The site on CusF, a Cu(I)/Ag(I) efflux protein from Pseudomonadaceae, poses a problem of mixed chemistry. Methionines and a tryptophan lie close to lysines, arginines and exposed backbone, so a binder has to cover greasy surface without leaving polar groups stranded. The binder here is a nanobody.

Target sequence: MNLAHFALATVLLLPTAQAAETATTPAVNQQPTVQTASVTGTVQKLMPEKNRIVIAHGPVPALGWPAMTMGFKATPAQIASLAPGDRIAFEFRSTGMRSTILRIEKR

Starting nanobody: QLQLVESGGGLVQAGGSMRLSCAASGTISNYLVGWHRQAPGKQRELVAKINPNGASYDDSVKGRFTISRDNTKNTVYLQMNSLKVEDTAVYYCAAGDIRDDDRMYWGQGTQVTVSS

Folding the sequences together gives this model.
């Protein structure tokens, strides 16, 4: 009565993926999410040879960031306008781990 | 050149706990270190990060995951509690010096599978 229709055995697996060149090491398939935000902070250190500013910034609630001291990539022109101890407001883009200043104002 | 090796992944039932480790080949005391994850078919996303000044978490893991650092072992941990099937992913450690080059180092990843 039943089960005779279980002749589905014909469809024994289509395990194509075995050709699996899946060994796609991390270097290839990463496309981190990029977010933008604004914050205030104090310049801690300028690193013009590395295009970087170390900033002690306030919280960034939109990204879930506490107050932190972090490095931000910046242009030579942006760096040249600043000194350690300067209070700034800035907009940046970030993958979370890497951040780049988009706009910066001294306060 | 800094090398990072993740470990501690595996299979766990929903509601369970697991701790991941990210062992660095050198001193990371002034590094920003982050745990990322990538689920099948999704983009890699930052889960938690830590530096000397503090830690931050993605909203989806806040209250369940804790990132911590042991500088004497050059190791960063991710304690994952109350695990959900949605936490299933390959977890990657990444590190960069907050005061130096724009270089970022990545580990090879460790698989976390949460079964219902």

All structures and changes in binding described here are predictions, with no measurement behind them. Each variant is built on, and compared with, the best so far, called the working design.

## Variant 1: positions 96 and 99

Two mutations fall in the binder's CDR3 loop: G to I at position 96 and R to E at position 99. The glycine has no steady partner, and the arginine only grazes target M47 and V54.

Predicted binding is greatly improved, and this becomes the working design. Binder I96 rests against target R98, while E99 lies along target K45 and M47 and forms a salt bridge to the lysine. Binder D101 also gains a salt bridge to target R52. Better charge pairing and added packing probably both contribute.

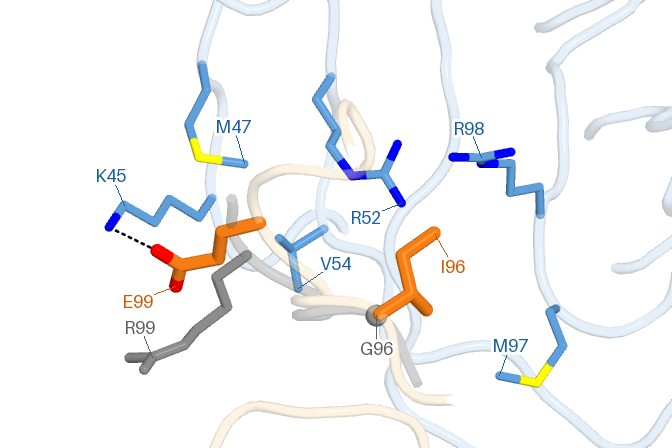
R to E at 99 and G to I at 96, with old side chains gray, new ones orange, and target residues, including K45, M47 and R98, blue. Throughout, dashed lines are the polar contacts of just the one model drawn; the text follows the consensus of the predictions, so the two can differ.

## Variant 2: positions 99 and 103

E to M at position 99 replaces the acid paired with target K45, and R to K at position 103 alters a residue that just reaches target R98.

Predicted binding is reduced. The binder shifts, and its M99 keeps target M47 but loses K45. The missing salt bridge is the likeliest cost, though the second mutation may share in it.

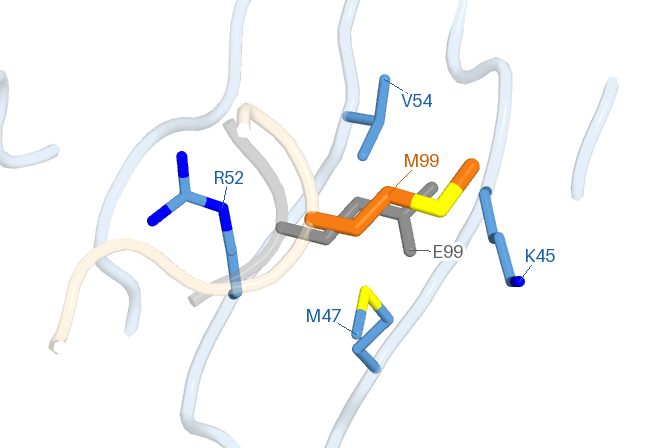
E to M at 99, beside target K45 and M47.

## Variant 3: positions 32 and 98

L to F at position 32 enlarges a CDR1 residue resting on target M97. I to D at position 98 puts a charge where the binder skims target R52, V54, T69 and G71.

Predicted binding is sharply reduced, and the nanobody can no longer be placed reliably. Crowding by the ring or partial burial of the acid is plausible, but there are no trustworthy contacts to check.

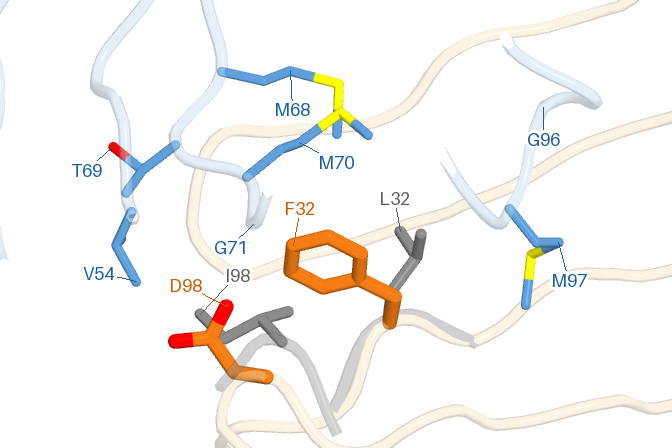
L to F at 32 and I to D at 98, overlaid on the earlier pose near target V54, M70 and M97.

## Variant 4: positions 96 and 99

Here I to W at position 96 accompanies E to I at position 99. The original isoleucine leans on target R98, and the glutamate on target K45 and M47.

The pair leaves predicted binding greatly reduced, with no dependable model of the complex. Isoleucine cannot replace the salt bridge, and tryptophan may be too large for its space.

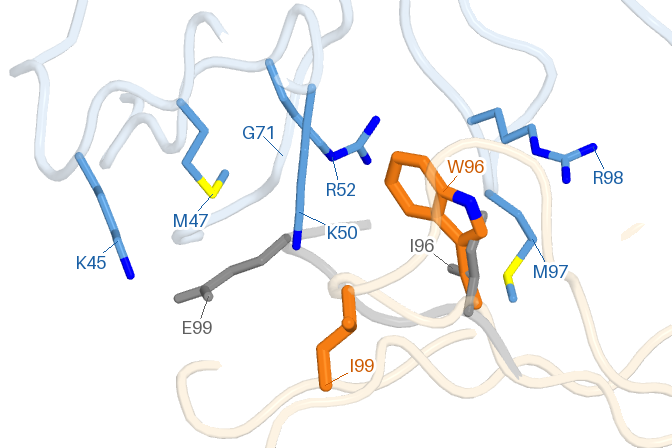
E to I at 99 and I to W at 96, overlaid on the earlier pose near target K45, M47 and R98.

## Variant 5: positions 49 and 95

K to W at position 49 replaces a CDR2 lysine that lies against target W65 and hydrogen-bonds to the backbone of target G96. A to F at position 95 changes a residue in slight contact with target M97.

Predicted binding is strongly reduced. Binder W49 meets target W65 and M68, but the backbone bond disappears, the nanobody moves, and its F95 finds no steady partner. Aromatic packing may be a poor substitute for the lysine's polar tip.

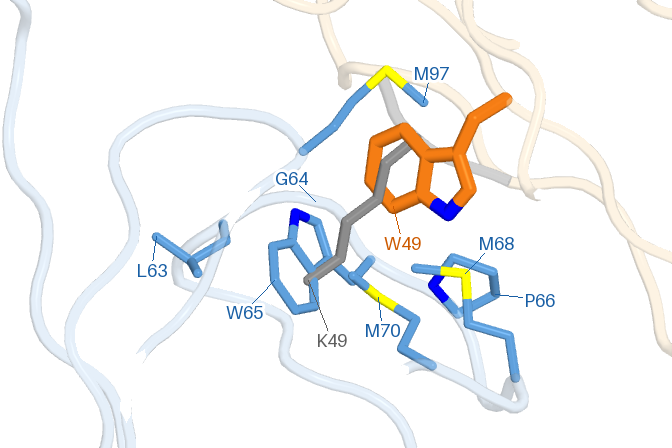
K to W at 49, with target W65, M68 and M97.

## Variant 6: positions 95 and 101

This variant combines A to L at position 95, at the fringe of target M97, with D to E at position 101. The aspartate contacts target R52 and R98, forming a salt bridge to the first and a backbone hydrogen bond to the second.

Predicted binding is greatly reduced. Binder E101 keeps both bonds and adds a salt bridge to target R98, while binder L95 touches nothing on the target consistently. The contacts do not explain so large a loss.

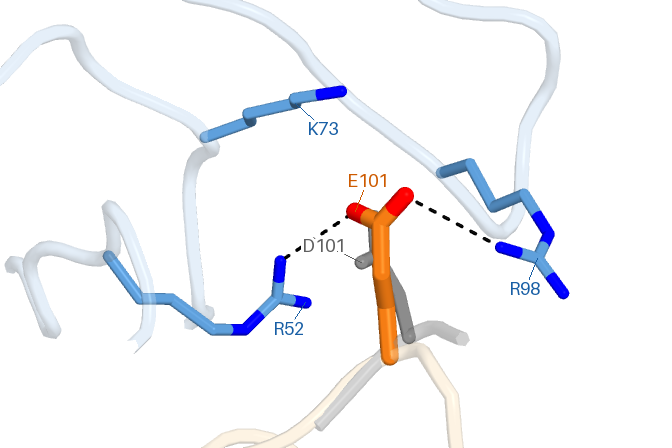
D to E at 101, among target R52, K73 and R98.

## Variant 7: positions 56 and 94

S to G at position 56 removes a side chain that sits against target W65. A to R at position 94 lengthens one that brushes target M97.

Together they leave predicted binding much reduced. Binder G56 loses the tryptophan, and binder R94 reaches target M97 but brings its charge close to target R98. Repulsion and lost packing could each be responsible.

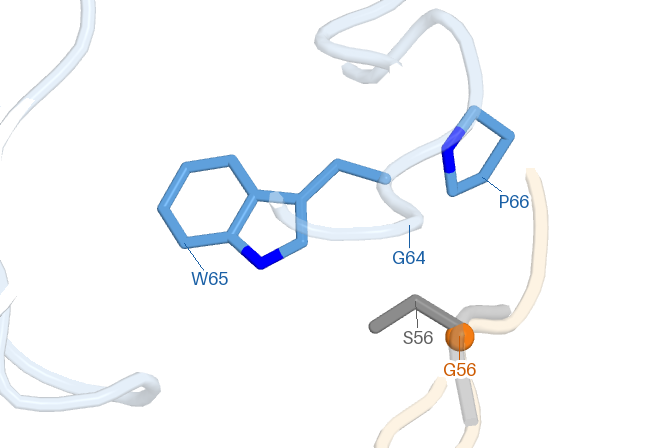
S to G at 56, beside target G64, W65 and P66.

## Variant 8: positions 55 and 101

The mutations are A to Y at position 55, which lightly touches target P66 and M68, and D to W at position 101, a salt-bridge partner of target R52.

Predicted binding is sharply reduced. Binder W101 spreads over target R52, F72, K73, R98 and S99, while binder Y55 stays peripheral. The wider contact apparently fails to repay the lost charge pair.

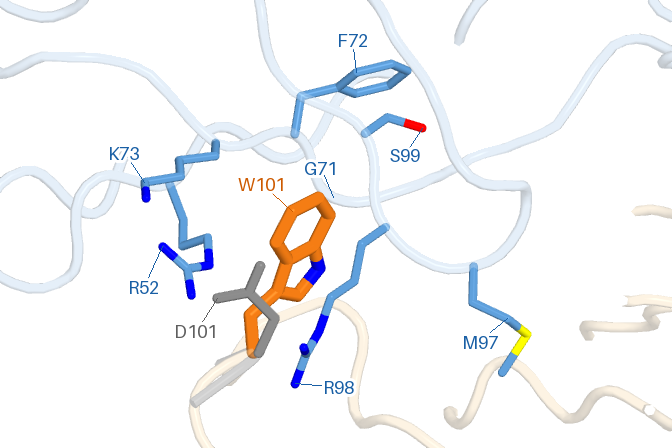
D to W at 101, with target R52, F72, K73 and R98.

## Variant 9: positions 51 and 56

In CDR2, N to Y at position 51 replaces a residue hydrogen-bonded to the backbone of target T69. S to D at position 56 changes a neighbour of target W65.

Predicted binding is improved, and both mutations are carried forward. Binder Y51 hydrogen-bonds to target W65 and lies against it and M68, while binder D56 makes only glancing contact. The nanobody resettles, its I98 now touching target M70 and pairing backbone to backbone with target G71. These gains presumably outweigh the lost bonds to target T69.

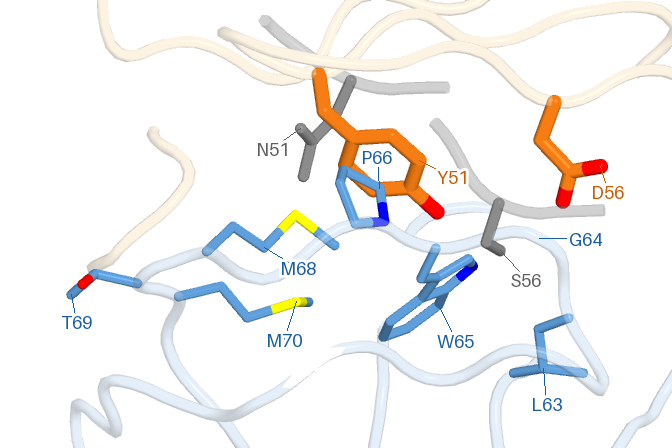
N to Y at 51 and S to D at 56, near target W65, M68 and T69.

## Variant 10: positions 53 and 56

N to T at position 53 alters a residue now touching target P66 and bonded to the backbone of target A67. D to S at position 56 restores serine at the edge of target L63 and W65.

Predicted binding is essentially unchanged, so the working design stays. Both new side chains make only light contact in a shifted pose. A new salt bridge from binder D102 to target K50 may offset the lost hydrogen bond.

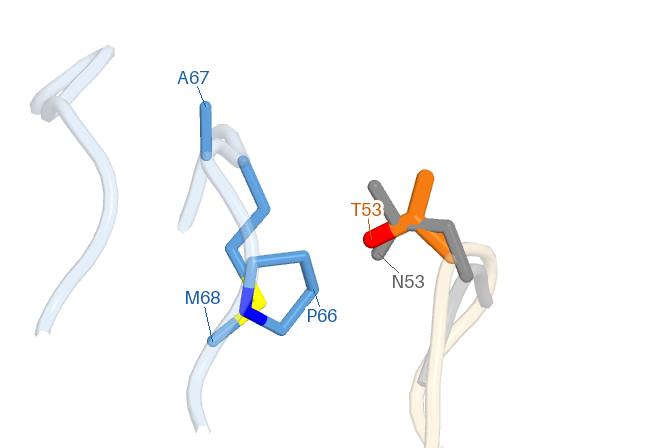
N to T at 53, beside target P66, A67 and M68.

## Variant 11: positions 32 and 54

L to W at position 32 is paired with G to V at position 54. The leucine sits on target M97, and the glycine grazes target P66.

Predicted binding is greatly reduced, and no convincing arrangement emerges. Both aromatic replacements at position 32 accompany this result, suggesting limited room, although valine could also strain a turn that needs glycine.

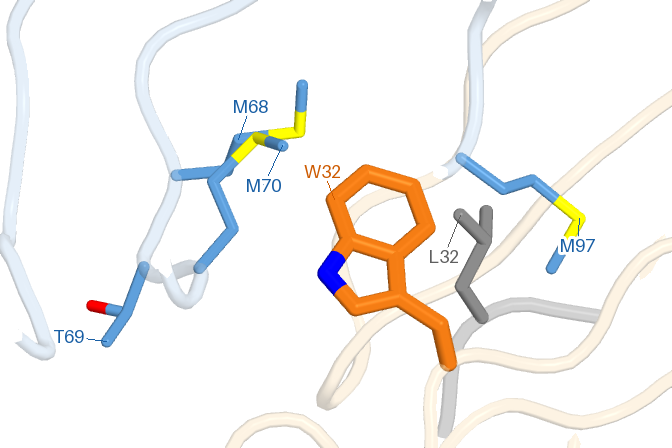
L to W at 32, with target M68, M70 and M97.

## Variant 12: positions 98 and 102

I to L at position 98 reshapes the residue engaging target M70 and G71. D to W at position 102 replaces an acid with a salt bridge to target R52 and a backbone hydrogen bond to target R98.

Predicted binding is strongly reduced. Binder L98 preserves its contacts, but W102 merely lies against the two arginines. The pose shifts, and binder E99 loses its salt bridge to target K45, so lost charge pairing is the likely cause.

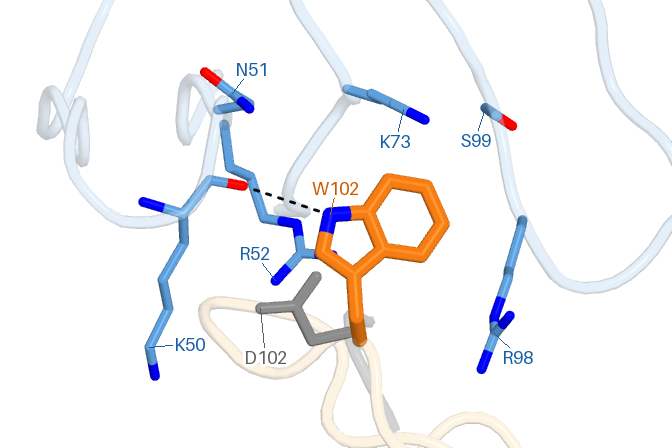
D to W at 102 near target R52 and R98, with the old binder overlaid on the new pose.

## Variant 13: positions 51 and 53

Y to N at position 51 removes the ring on target W65 and M68. N to T at position 53 replaces the residue contacting target P66 and A67.

Predicted binding is greatly improved, making this the working design. Binder N51 and T53 both hydrogen-bond to the backbone of target T69, and the threonine also fits against target M68 and T69. Binder K49 and D56 close onto target W65, the aspartate adding a hydrogen bond, while binder I98 gives up its contacts. Since threonine brought no net gain in variant 10, its value probably depends on these neighbours.

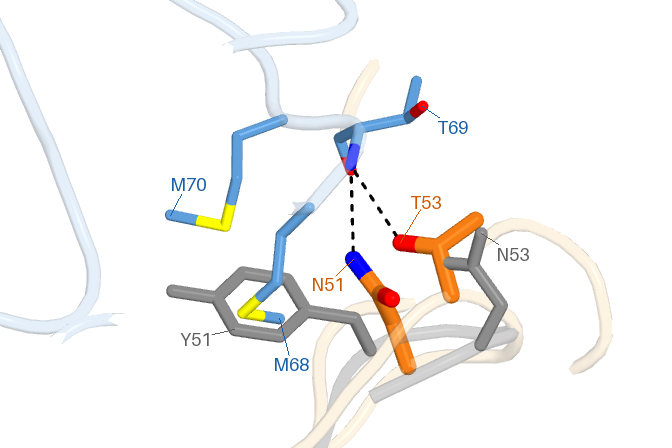
Y to N at 51 and N to T at 53 near target M68, T69 and M70, with the old binder overlaid on the new pose.

## Variant 14: positions 55 and 99

A to G at position 55 trims a residue skirting target P66 and M68. E to D at position 99 shortens the acid that reaches target K45 and M47.

Predicted binding is greatly reduced, and the binder's placement becomes uncertain. Aspartate may be too short to serve both partners, and glycine may loosen CDR2.

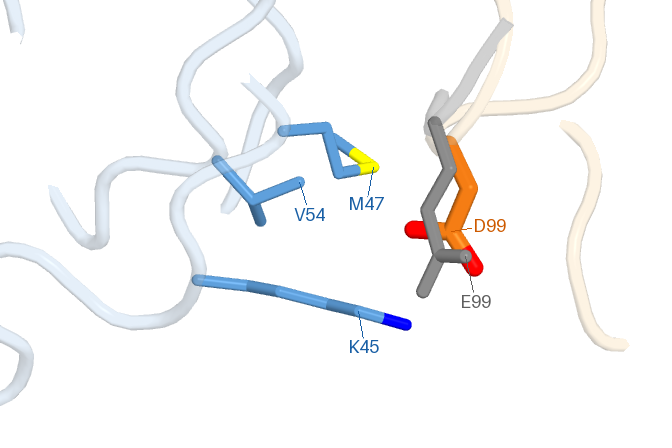
E to D at 99, overlaid on the earlier pose beside target K45, M47 and V54.

## Variant 15: positions 51 and 99

N to S at position 51 changes a partner of the target T69 backbone. E to R at position 99 reverses the charge facing target K45.

Here predicted binding is reduced. Binder S51 keeps the backbone bond, while R99 lies on target M47 and V54 with its charge near K45. Trading attraction for repulsion is the simplest reading, consistent with variant 1.

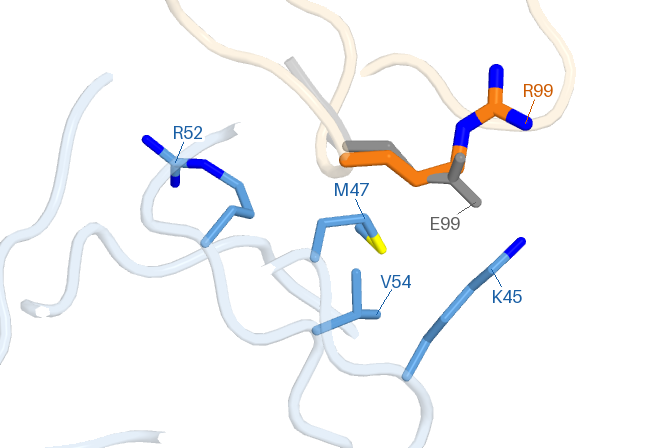
E to R at 99, with target K45, M47 and V54.

## Variant 16: positions 49 and 53

K to D at position 49 replaces the lysine spanning target W65 and G96. T to A at position 53 cuts back the residue on target M68 and T69.

Predicted binding is sharply reduced, without a reliable structure to inspect. Probably neither short side chain can reproduce its predecessor's packing and hydrogen bond to the target backbone.

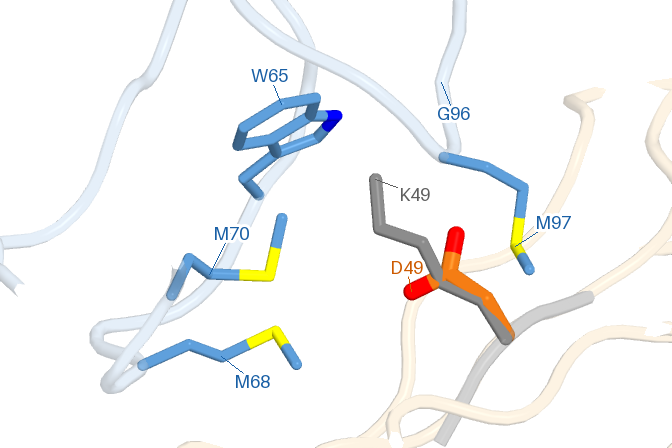
K to D at 49, overlaid on the earlier pose near target W65, G96 and M97.

## Variant 17: positions 96 and 99

I to W at position 96 enlarges a residue now resting on target M97. E to D at position 99 shortens the partner of target K45 and M47.

Predicted binding is greatly reduced, and the complex cannot be modelled with confidence. Excess bulk and insufficient reach would fit variants 4 and 14, but neither mutation is tested alone.

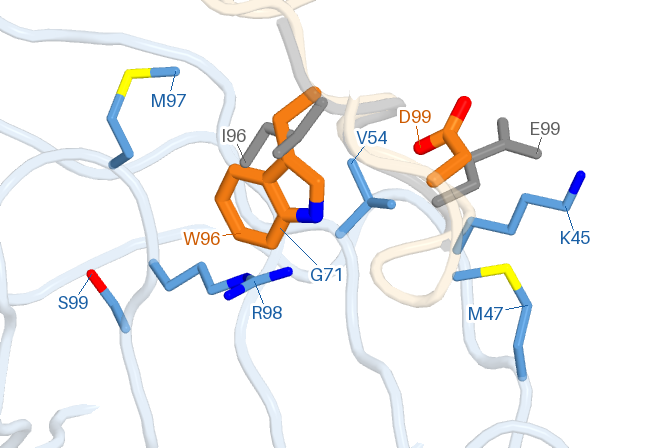
E to D at 99 and I to W at 96, overlaid on the earlier pose near target K45, M47 and M97.

## What this target wants

The best design is variant 13: QLQLVESGGGLVQAGGSMRLSCAASGTISNYLVGWHRQAPGKQRELVAKINPTGADYDDSVKGRFTISRDNTKNTVYLQMNSLKVEDTAVYYCAAIDIEDDDRMYWGQGTQVTVSS

Its predicted binding is greatly improved over the start, and its interface is modelled with confidence. It carries N to T at position 53, S to D at position 56, G to I at position 96 and R to E at position 99.

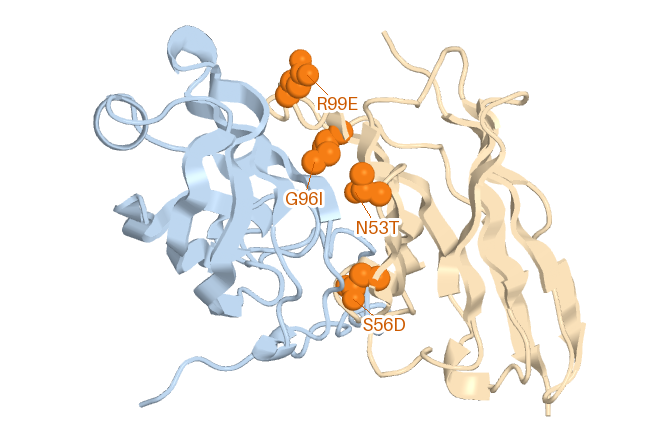
The whole final complex, with the target pale blue, the binder pale orange and side chains that differ from the start as orange spheres.

The predictions favor an acidic CDR3 against the target's basic residues: binder E99 for target K45, D100 for target K50, and D101 and D102 for target R52. Length appears to matter as well as charge, with glutamate preferred at 99 and aspartate at 101.

Around target M97, they favor moderately sized, mostly nonpolar side chains, supplied by binder L32, H36, L46, I96 and M104. In CDR2, they favor polar residues that make specific hydrogen bonds: binder N51 and T53 to the backbone of target T69, D56 to target W65, and K49, lying across that tryptophan, to the backbone of target G96.

Because the mutations come in pairs, the cautions about single positions are inferences. The predictions argue against aromatic bulk at binder positions 32, 49, 96, 101 and 102, larger residues at 95, and positive charge at 94 or 99. Above all, they disfavor giving up a salt bridge merely to cover more surface.